A minibinder for an actinomycete MerR-type protein

An aspartate on one of the target's helices sits amid several binder side chains, with a glutamate farther along the same helix and loops on either side. The target is an HTH merR-type domain-containing protein from Actinomycetes. All structures and binding changes here are computed, not measured.

Target sequence: MAINLSEPVTADLTIQQVARRTGLSESALRYYERIGLIAPVPRDDSSGHRRFPPDLVATVESLACLRGTGMSVQDMRSYVANMRDGDAVDAQQRLFADHAQRLGDEIARLQVRRRYVAAKAALWQARCDGDDAEEQRLIPTIVELGNRLLNQEATDGR

Starting binder, 82 residues: MKKLSAEELIELMEKIFEEEKAKGKSYKEASIAVAKALIEYVKENGADKEMIGLIIYLFHKMFGPGSPASKLLSEELRKLAD

Modelled complex:
């Protein structure tokens, strides 16, 4: 199945239209402008309201995607700075490779959470069944996974 | 003038970019060459405001926000639309 493209933008959009299109709040869009993550948004002469031309909508869409992956504002600044350079190809590769590694680490941590909860579900099923042998078999695994979760919380809690 | 679809424009931009890369151009140089080719195409063939908006939107999606090529394209095509 082909990947659907977003409806192309051929005209200026209001901040409400951009927010709806990208999933960002209007306040997030104003924040991005305020901190220089996006260029100053042109204002309509008559109303004074922001009008996002097609290039700026494309910019915001790219940033919304990156934010949706959990990319920090600092890393999004690096992304924009590397794009502004035009030849920072190696820096962009490293930025995305590092972020992909961080997501992989997060997946691994989430897998420990899933395994722990699944083992607890199996334990309670064994109790429902009166299966004492299965209950005893599961306990060491649950303890081990619980210890791994506590280590993850200590590291993340920093 | 024939109206190009978003897909046709993407294919054209990719074709030009790959041709420039085959000549040994850097990413920056090749993306600028694509922008210049599109600007010249619009100068020679014309384009309505909707087509110009579409070209600008798609170019920024393909070659990135705020790049030198993207800025060049946007600035020049807006002059042609005004």
């Amino acid at each position: 199945m082909a990947i659907n493209l977003s409806e192309p933008v051929t005209a200026d959009l209001t901040i409400q239209q951009v927010a709806r299109r990208t999933g960002l709040s209007e306040s997030a869009l104003r924040y991005y402008e305020r901190i220089g993550l996006i260029a100053p948004v042109p204002r309509d002469d008559s109303s004074g309201h922001r009008r996002f031309p097609p290039d700026l909508v494309a910019t915001v869409e790219s940033l919304a995607c990156l934010r949706g992956t959990g990319m920090s504002v600092q890393d999004m600044r690096s992304y924009v700075a590397n794009m502004r350079d035009g030849d920072a190809v190696d820096a962009q590769q490293r930025l995305f490779a590092d972020h992909a590694q961080r997501l992989g680490d997060e997946i691994a941590r989430l897998q420990v959470r899933r395994r722990y909860v699944a083992a607890k579900a199996a334990l309670w099923q064994a109790r429902c069944d009166g299966d004492d042998a299965e209950e005893q078999r599961l306990i060491p695994t649950i303890v081990e996974l619980g210890n791994r979760l506590l280590n993850q919380e200590a590291t993340d809690g920093r | 003038m024939k109206k190009l679809s978003a897909e046709e424009l993407i294919e054209l931009m990719e074709k030009i970019f790959e041709e420039e890369k085959a000549k040994g151009k850097s990413y920056k140089e090749a993306s600028i060459a694509v922008a210049k080719a599109l600007i010249e195409y619009v100068k020679e063939n014309g384009a309505d405001k909707e087509m110009i908006g579409l070209i600008i939107y798609l170019f920024h999606k393909m070659f990135g926000p705020g790049s030198p090529a993207s800025k060049l394209l946007s600035e020049e095509l807006r002059k042609l639309a005004d």

The aspartate is target D55 and the glutamate is target E61. Each candidate is made from, and compared with, the template, meaning the best design so far. Substitutions always refer to the binder.

Does predicted binding rise after Y27F, H60N and R78Y? No, it stays about level. In helix 2, F27 only grazes target V89, which the tyrosine lay against. In helix 3, N60 still touches target D55. In helix 4, Y78 trades a salt bridge to that aspartate for a hydrogen bond, while binder K28 gains a salt bridge to target D87. Gains and losses may cancel, and the template stands.

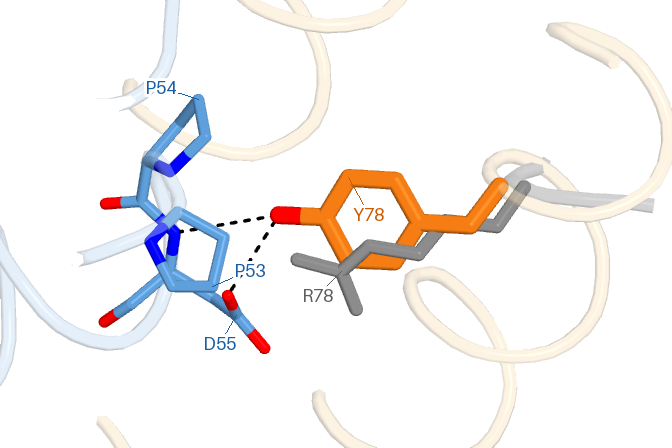
R78Y near target P53, P54 and D55, with the old side chain gray, the new one orange and the target's residues blue. Each close-up shows one of several predicted models, with close polar atoms joined by dashes; only those that persist from model to model count as bonds in the text.

Does H60V alone raise predicted binding? It does. The histidine touched target D55, whereas valine reaches both D55 and A58. A compact, nonpolar side chain probably fits well against the alanine's methyl group. This candidate becomes the template.

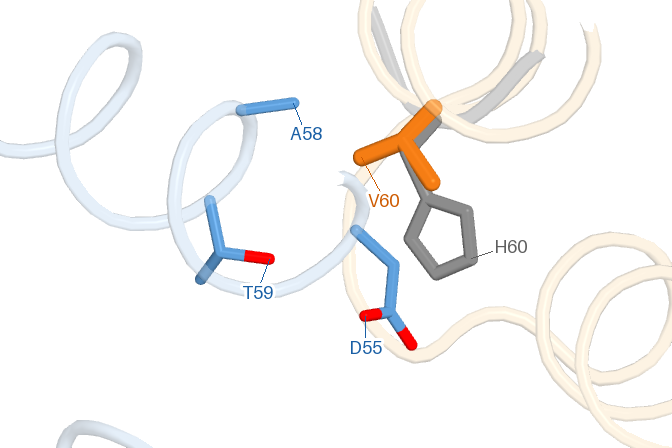
H60V with target D55, A58 and T59.

In the model, do Y27F, K61H and K71Q tighten or loosen the complex? They tighten it. In helix 3, H61 keeps the lysine's contacts with target I3 and A58, but replaces its salt bridge to E61 with packing and a hydrogen bond. F27 again eases off target V89, and Q71 in helix 4 brushes R84. Binder S67 takes over from P65 against target M83. No single substitution can be credited, and all three are carried forward.

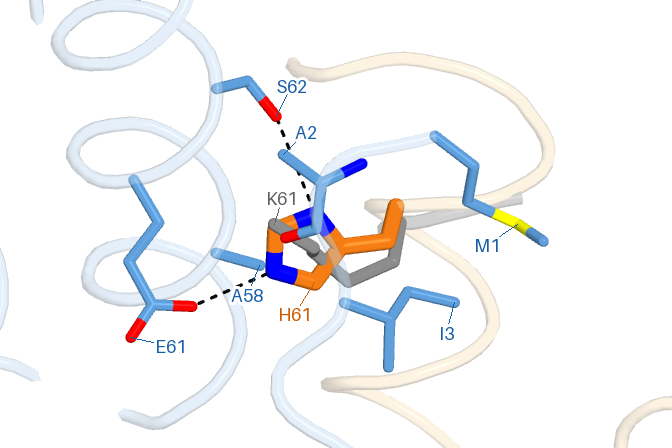
K61H with target I3, A58, E61 and S62.

Would I10V, V60Q, H61K and Q71K be expected to make the binder stick better? No, much worse. In helix 1, V10 shifts from target L5 to I3. K61 restores the salt bridge to target E61, and K71 loses touch with R84. Q60 adds hydrogen bonds to target T59 and the backbone of D55, but these may not repay the cost of taking a polar group out of water. The template is kept.

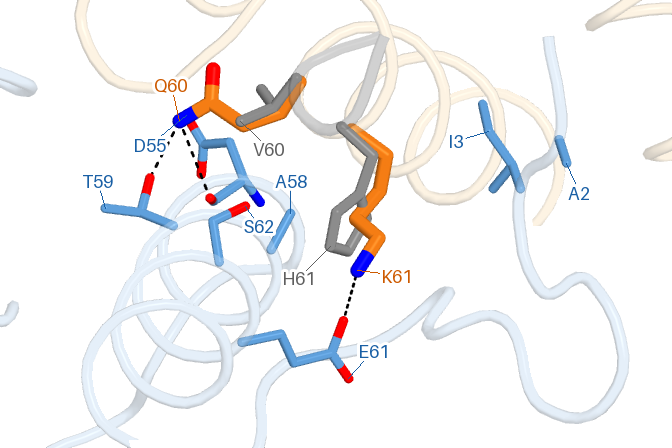
H61K and V60Q with target I3, D55, A58, T59 and E61.

Does computed binding rise after E50N, Y57K, Q71N and S74K? No, it falls sharply, and the binder cannot be placed with confidence. In the template, Y57 in helix 3 lies against target P8, V9, P54, A58 and E61, and hydrogen-bonds to R21 and E61. Binder E50, in the same helix, touches target T10, while Q71 grazes R84 and S74 in helix 4 hydrogen-bonds to D55. Losing the tyrosine is a plausible cause, though not an isolated one.

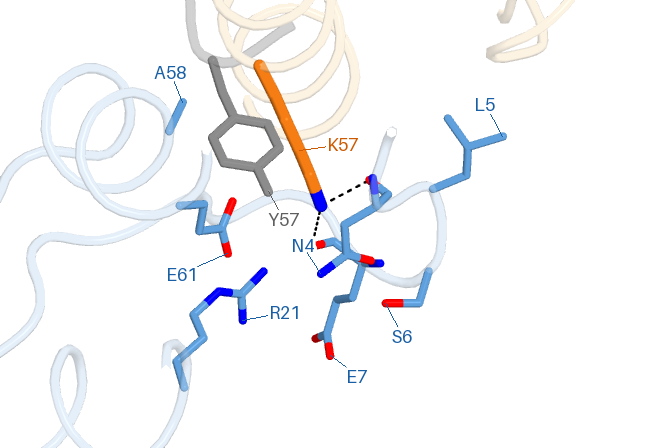
Y57K with target L5, E7, R21, A58 and E61.

Does Y57F raise predicted binding? It doesn't; it lowers it. Phenylalanine keeps the ring's packing but lacks the hydroxyl that bonded to target R21 and E61. Those bonds therefore appear to matter, and the tyrosine stays.

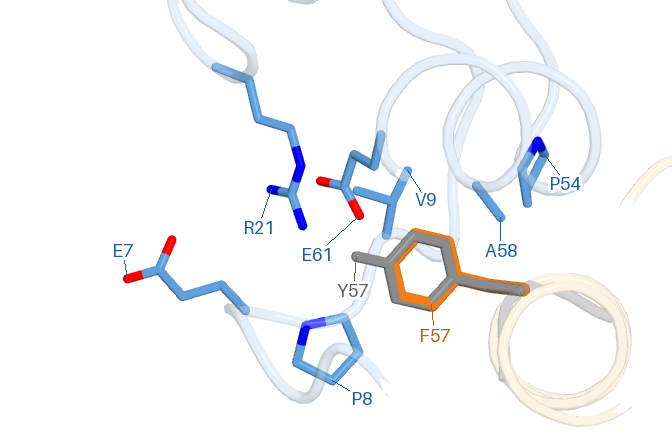
Y57F with target P8, V9, R21, P54, A58 and E61.

Do G53I, V60I and R78Y tighten or loosen the modelled complex? They loosen it greatly, leaving no reliable placement. Binder G53 in helix 3 lies close to target V9, T10 and P54, where isoleucine may not fit. I60 also adds bulk at a site facing target D55 and A58, and Y78 gives up the charge that paired with D55. Crowding is a reasonable guess, and none is kept.

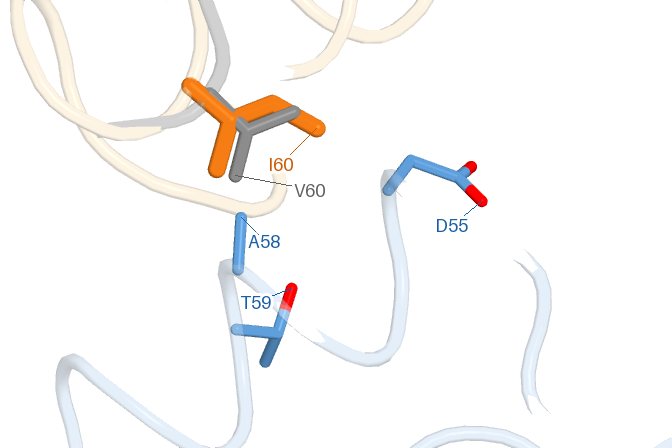
V60I with target D55, A58 and T59.

Is S5T expected to make the binder stick better? No, binding stays roughly where it was. Neither side chain in this loop makes lasting contact with the target. Binder R78 picks up target P53, to no evident benefit, and the template is unchanged.

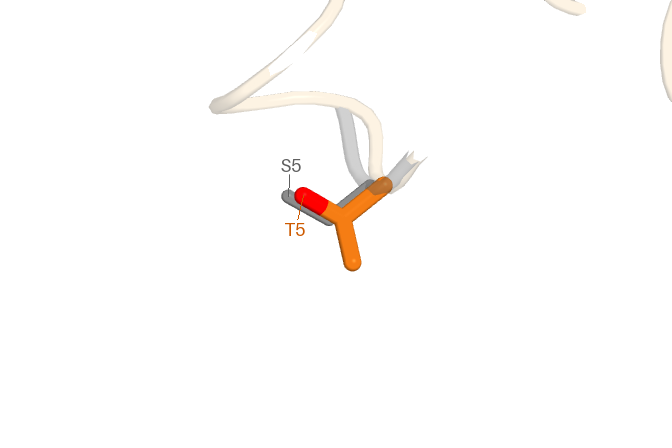
S5T, with no target residue close enough to be drawn.

Does predicted binding rise after E50G, I56K, L58F and S67K? No, it drops steeply. In helix 3, G50 nearly loses target T10, K56 still touches D55, and F58 rests on L5 and P8, where leucine only skimmed I3 and L5. In the following loop, K67 loses the serine's packing against target M83. Binder P65, P68 and R78 also lose their links to target Y79, G86 and D55, respectively. These losses seem to outweigh the new ring's contacts.

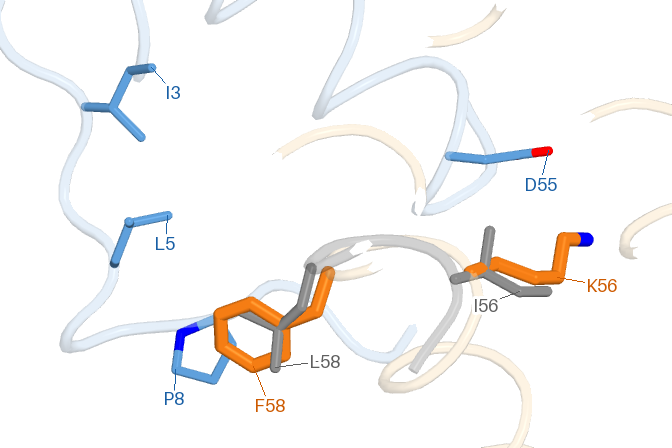
L58F and I56K with target I3, L5, P8 and D55.

Do L58M, G66N and R78H raise computed binding? They don't; they lower it greatly. M58 settles against target I3, but H78 has no lasting contact in place of the salt bridge to D55. N66 only brushes target V80, M83 and R84, and may strain a loop that suited glycine. Either the lost charge or the altered loop could be responsible.

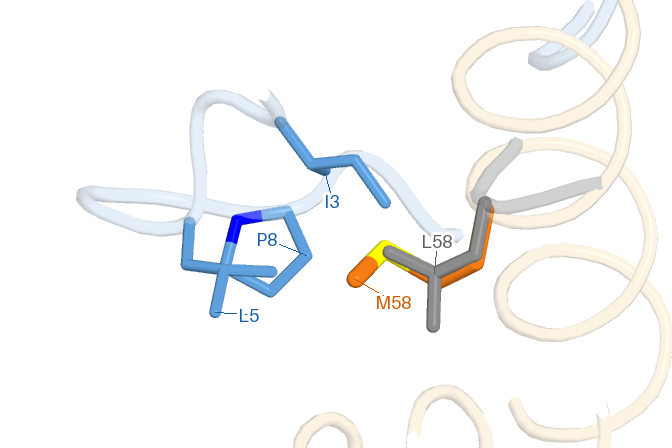
L58M with target I3, L5 and P8.

In the model, does E50S tighten or loosen the complex? Neither, to any clear degree. The shorter serine hardly reaches target T10, suggesting that the glutamate's contact there contributes little. The template keeps E50.

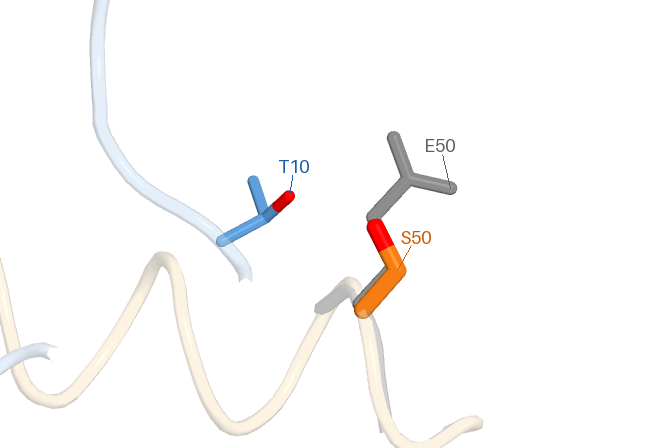
E50S with target T10.

Would I10V, H61K, Q71V and R78K be expected to improve the binder's grip? No, it stays much the same. V10 touches target I3 as well as L5, V71 loses touch with R84, and K61 and K78 form salt bridges to target E61 and D55, respectively. The candidate is not adopted, but it shares I10V and H61K with the earlier V60Q candidate. That points toward Q60, or possibly K71, in the earlier large loss.

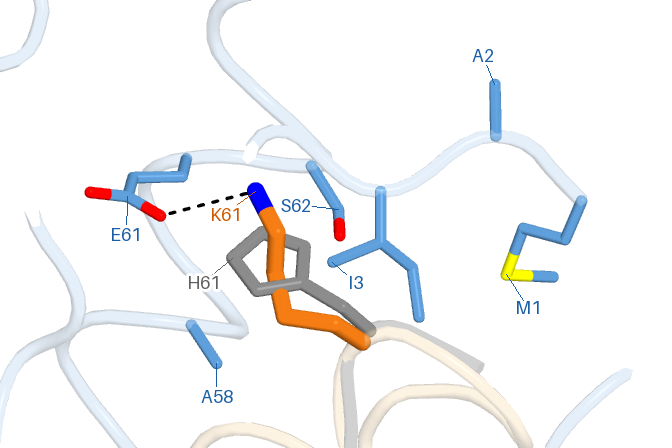
H61K with target I3, A58, E61 and S62.

Does predicted binding rise after L54A, I56T, Y57Q and F63Y? No, it falls a long way, and the binder's position becomes uncertain. All are in helix 3. Binder L54 covered target P8 and T10, I56 touched D55, and F63 skimmed M83. Shrinking the leucine while removing the Y57 ring probably strips away too much nonpolar surface.

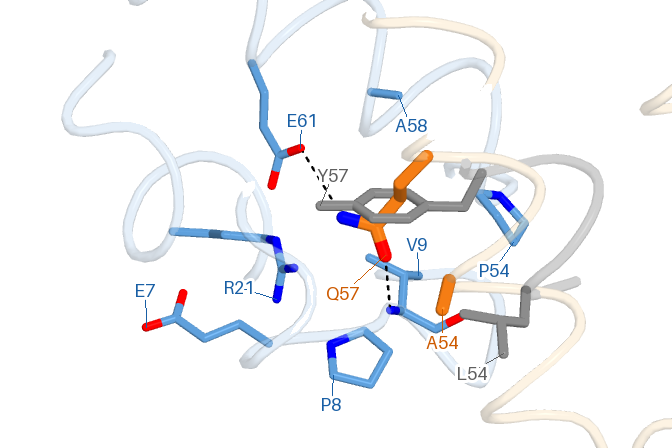
Y57Q and L54A with target P8, V9, R21, P54 and E61.

Do E18N, I56M, E75K and D82Q raise predicted binding? They do. M56 lies against target D55, as isoleucine did. Binder positions 18 in helix 1, 75 in helix 4 and 82 at the chain's end make no lasting contact, and binder M62 loses target M1. The contacts do not explain the gain, though shedding negative charge might suit a site bearing D55, E61 and D87. All four enter the template.

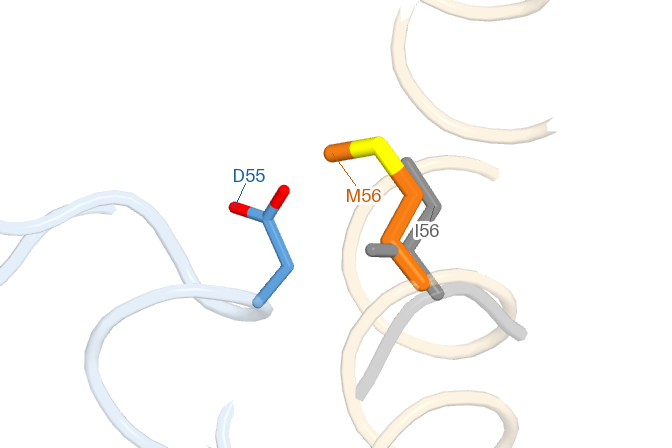
I56M with target D55.

Do Y57V, V60Y, H61N and F63L tighten or loosen the modelled complex? They loosen it, and the binder shifts. V57 retains only target P8, N61 retains only I3, and L63 still skims M83. Y60 adds a hydrogen bond to the backbone of target D55. Binder S26 and F27 gain bonds to target D87, but E50 and L54 leave the loop holding target P8 and T10. The new bonds apparently cannot make up for helix 3's lost contacts.

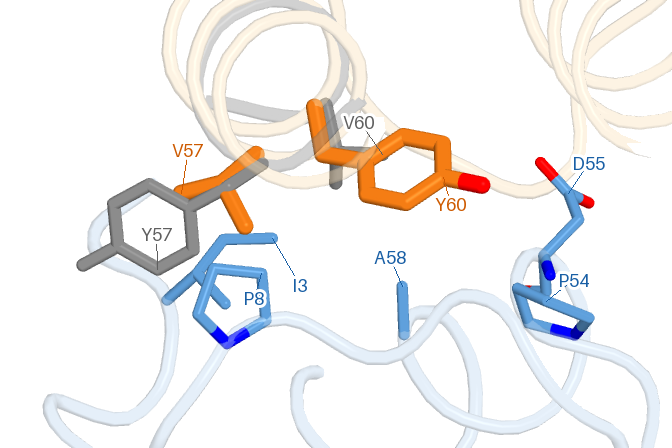
Y57V and V60Y with target I3, P8, P54, D55 and A58, the old binder laid onto the new pose.

Is F63L alone expected to make the binder stick better? No, binding holds about steady. Both side chains only graze target M83, so the ring seems dispensable. Binder F27 gains contact with target V89, but the template stands.

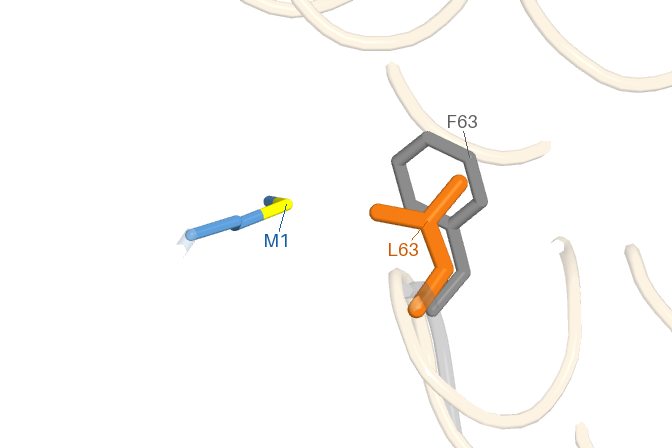
F63L with target M1.

Does computed binding rise after F17Y, A47S and S67G? No, it falls heavily. Binder positions 17, in helix 1, and 47, in a loop, have no lasting target contact, while G67 gives up packing against target M83. The binder again shifts, bonding to target D87 as E50 and L54 leave P8 and T10. A floppier loop or disturbed internal packing could be the cause.

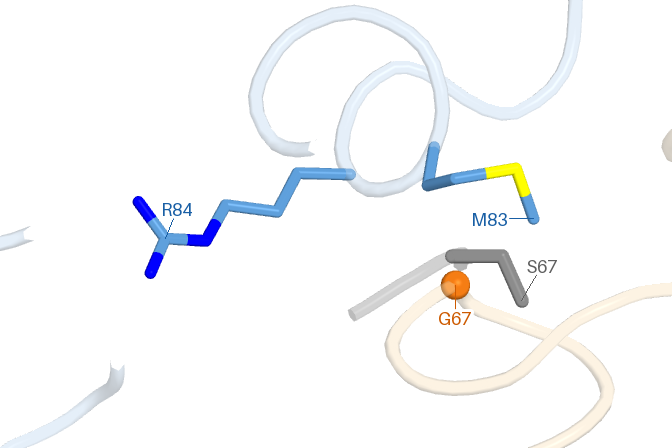
S67G with target M83 and R84.

Do M56V, P65K and R78G raise predicted binding? They don't; they lower it substantially. V56 still touches target D55. K65 leaves the proline's place against target T59 and Y79, touching L56 and forming a salt bridge with D55, while G78 loses its own. Binder S74 and P68 also let go of target D55 and G86. New contacts from binder S26, F27 and K28 to target G86, D87 and V89 apparently do not compensate.

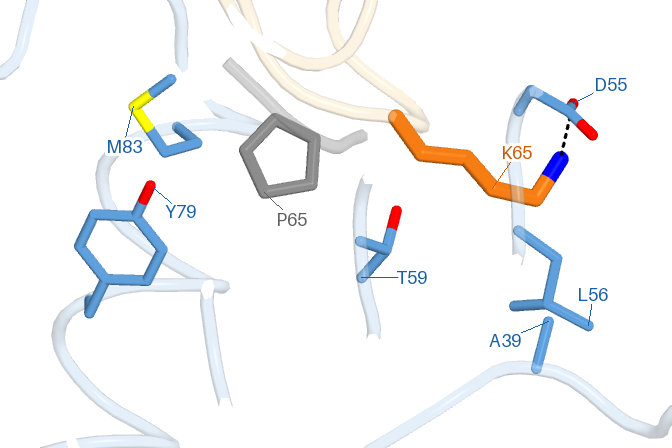
P65K with target D55, L56, T59, Y79 and M83.

The best design overall carries E18N, Y27F, I56M, H60V, K61H, K71Q, E75K and D82Q. It is predicted to bind far better than the start, with a confidently modelled interface.

Final binder: MKKLSAEELIELMEKIFNEEKAKGKSFKEASIAVAKALIEYVKENGADKEMIGLIMYLFVHMFGPGSPASQLLSKELRKLAQ

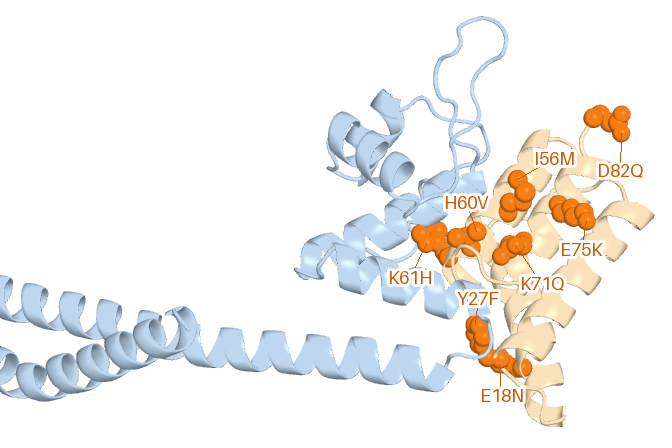
The final complex, with the target pale blue, the binder pale orange and side chains that differ from the start as orange spheres.

The predictions favor an interface built on binder helix 3. The clearest preferences are tyrosine at 57, with its ring against target P8, V9, P54 and A58 and its hydroxyl reaching R21 and E61, and compact valine at 60 against D55 and A58. At binder 61, histidine or lysine can engage target E61. Around target D55, the favored design has methionine at 56, serine at 74 and arginine at 78, where lysine also keeps the salt bridge.

With less certainty, since these were changed only in groups, the predictions favor keeping binder L54 over target P8 and T10, glycine at 53, and the P65, G66 and S67 loop beside target Y79 and M83. Binder positions 5, 50 and 63 tolerate the substitutions tried singly. Avoid stripping Y57 of its hydroxyl or ring, be wary of bulk at 53 and 60, and do not assume that an extra hydrogen bond or salt bridge will improve predicted binding.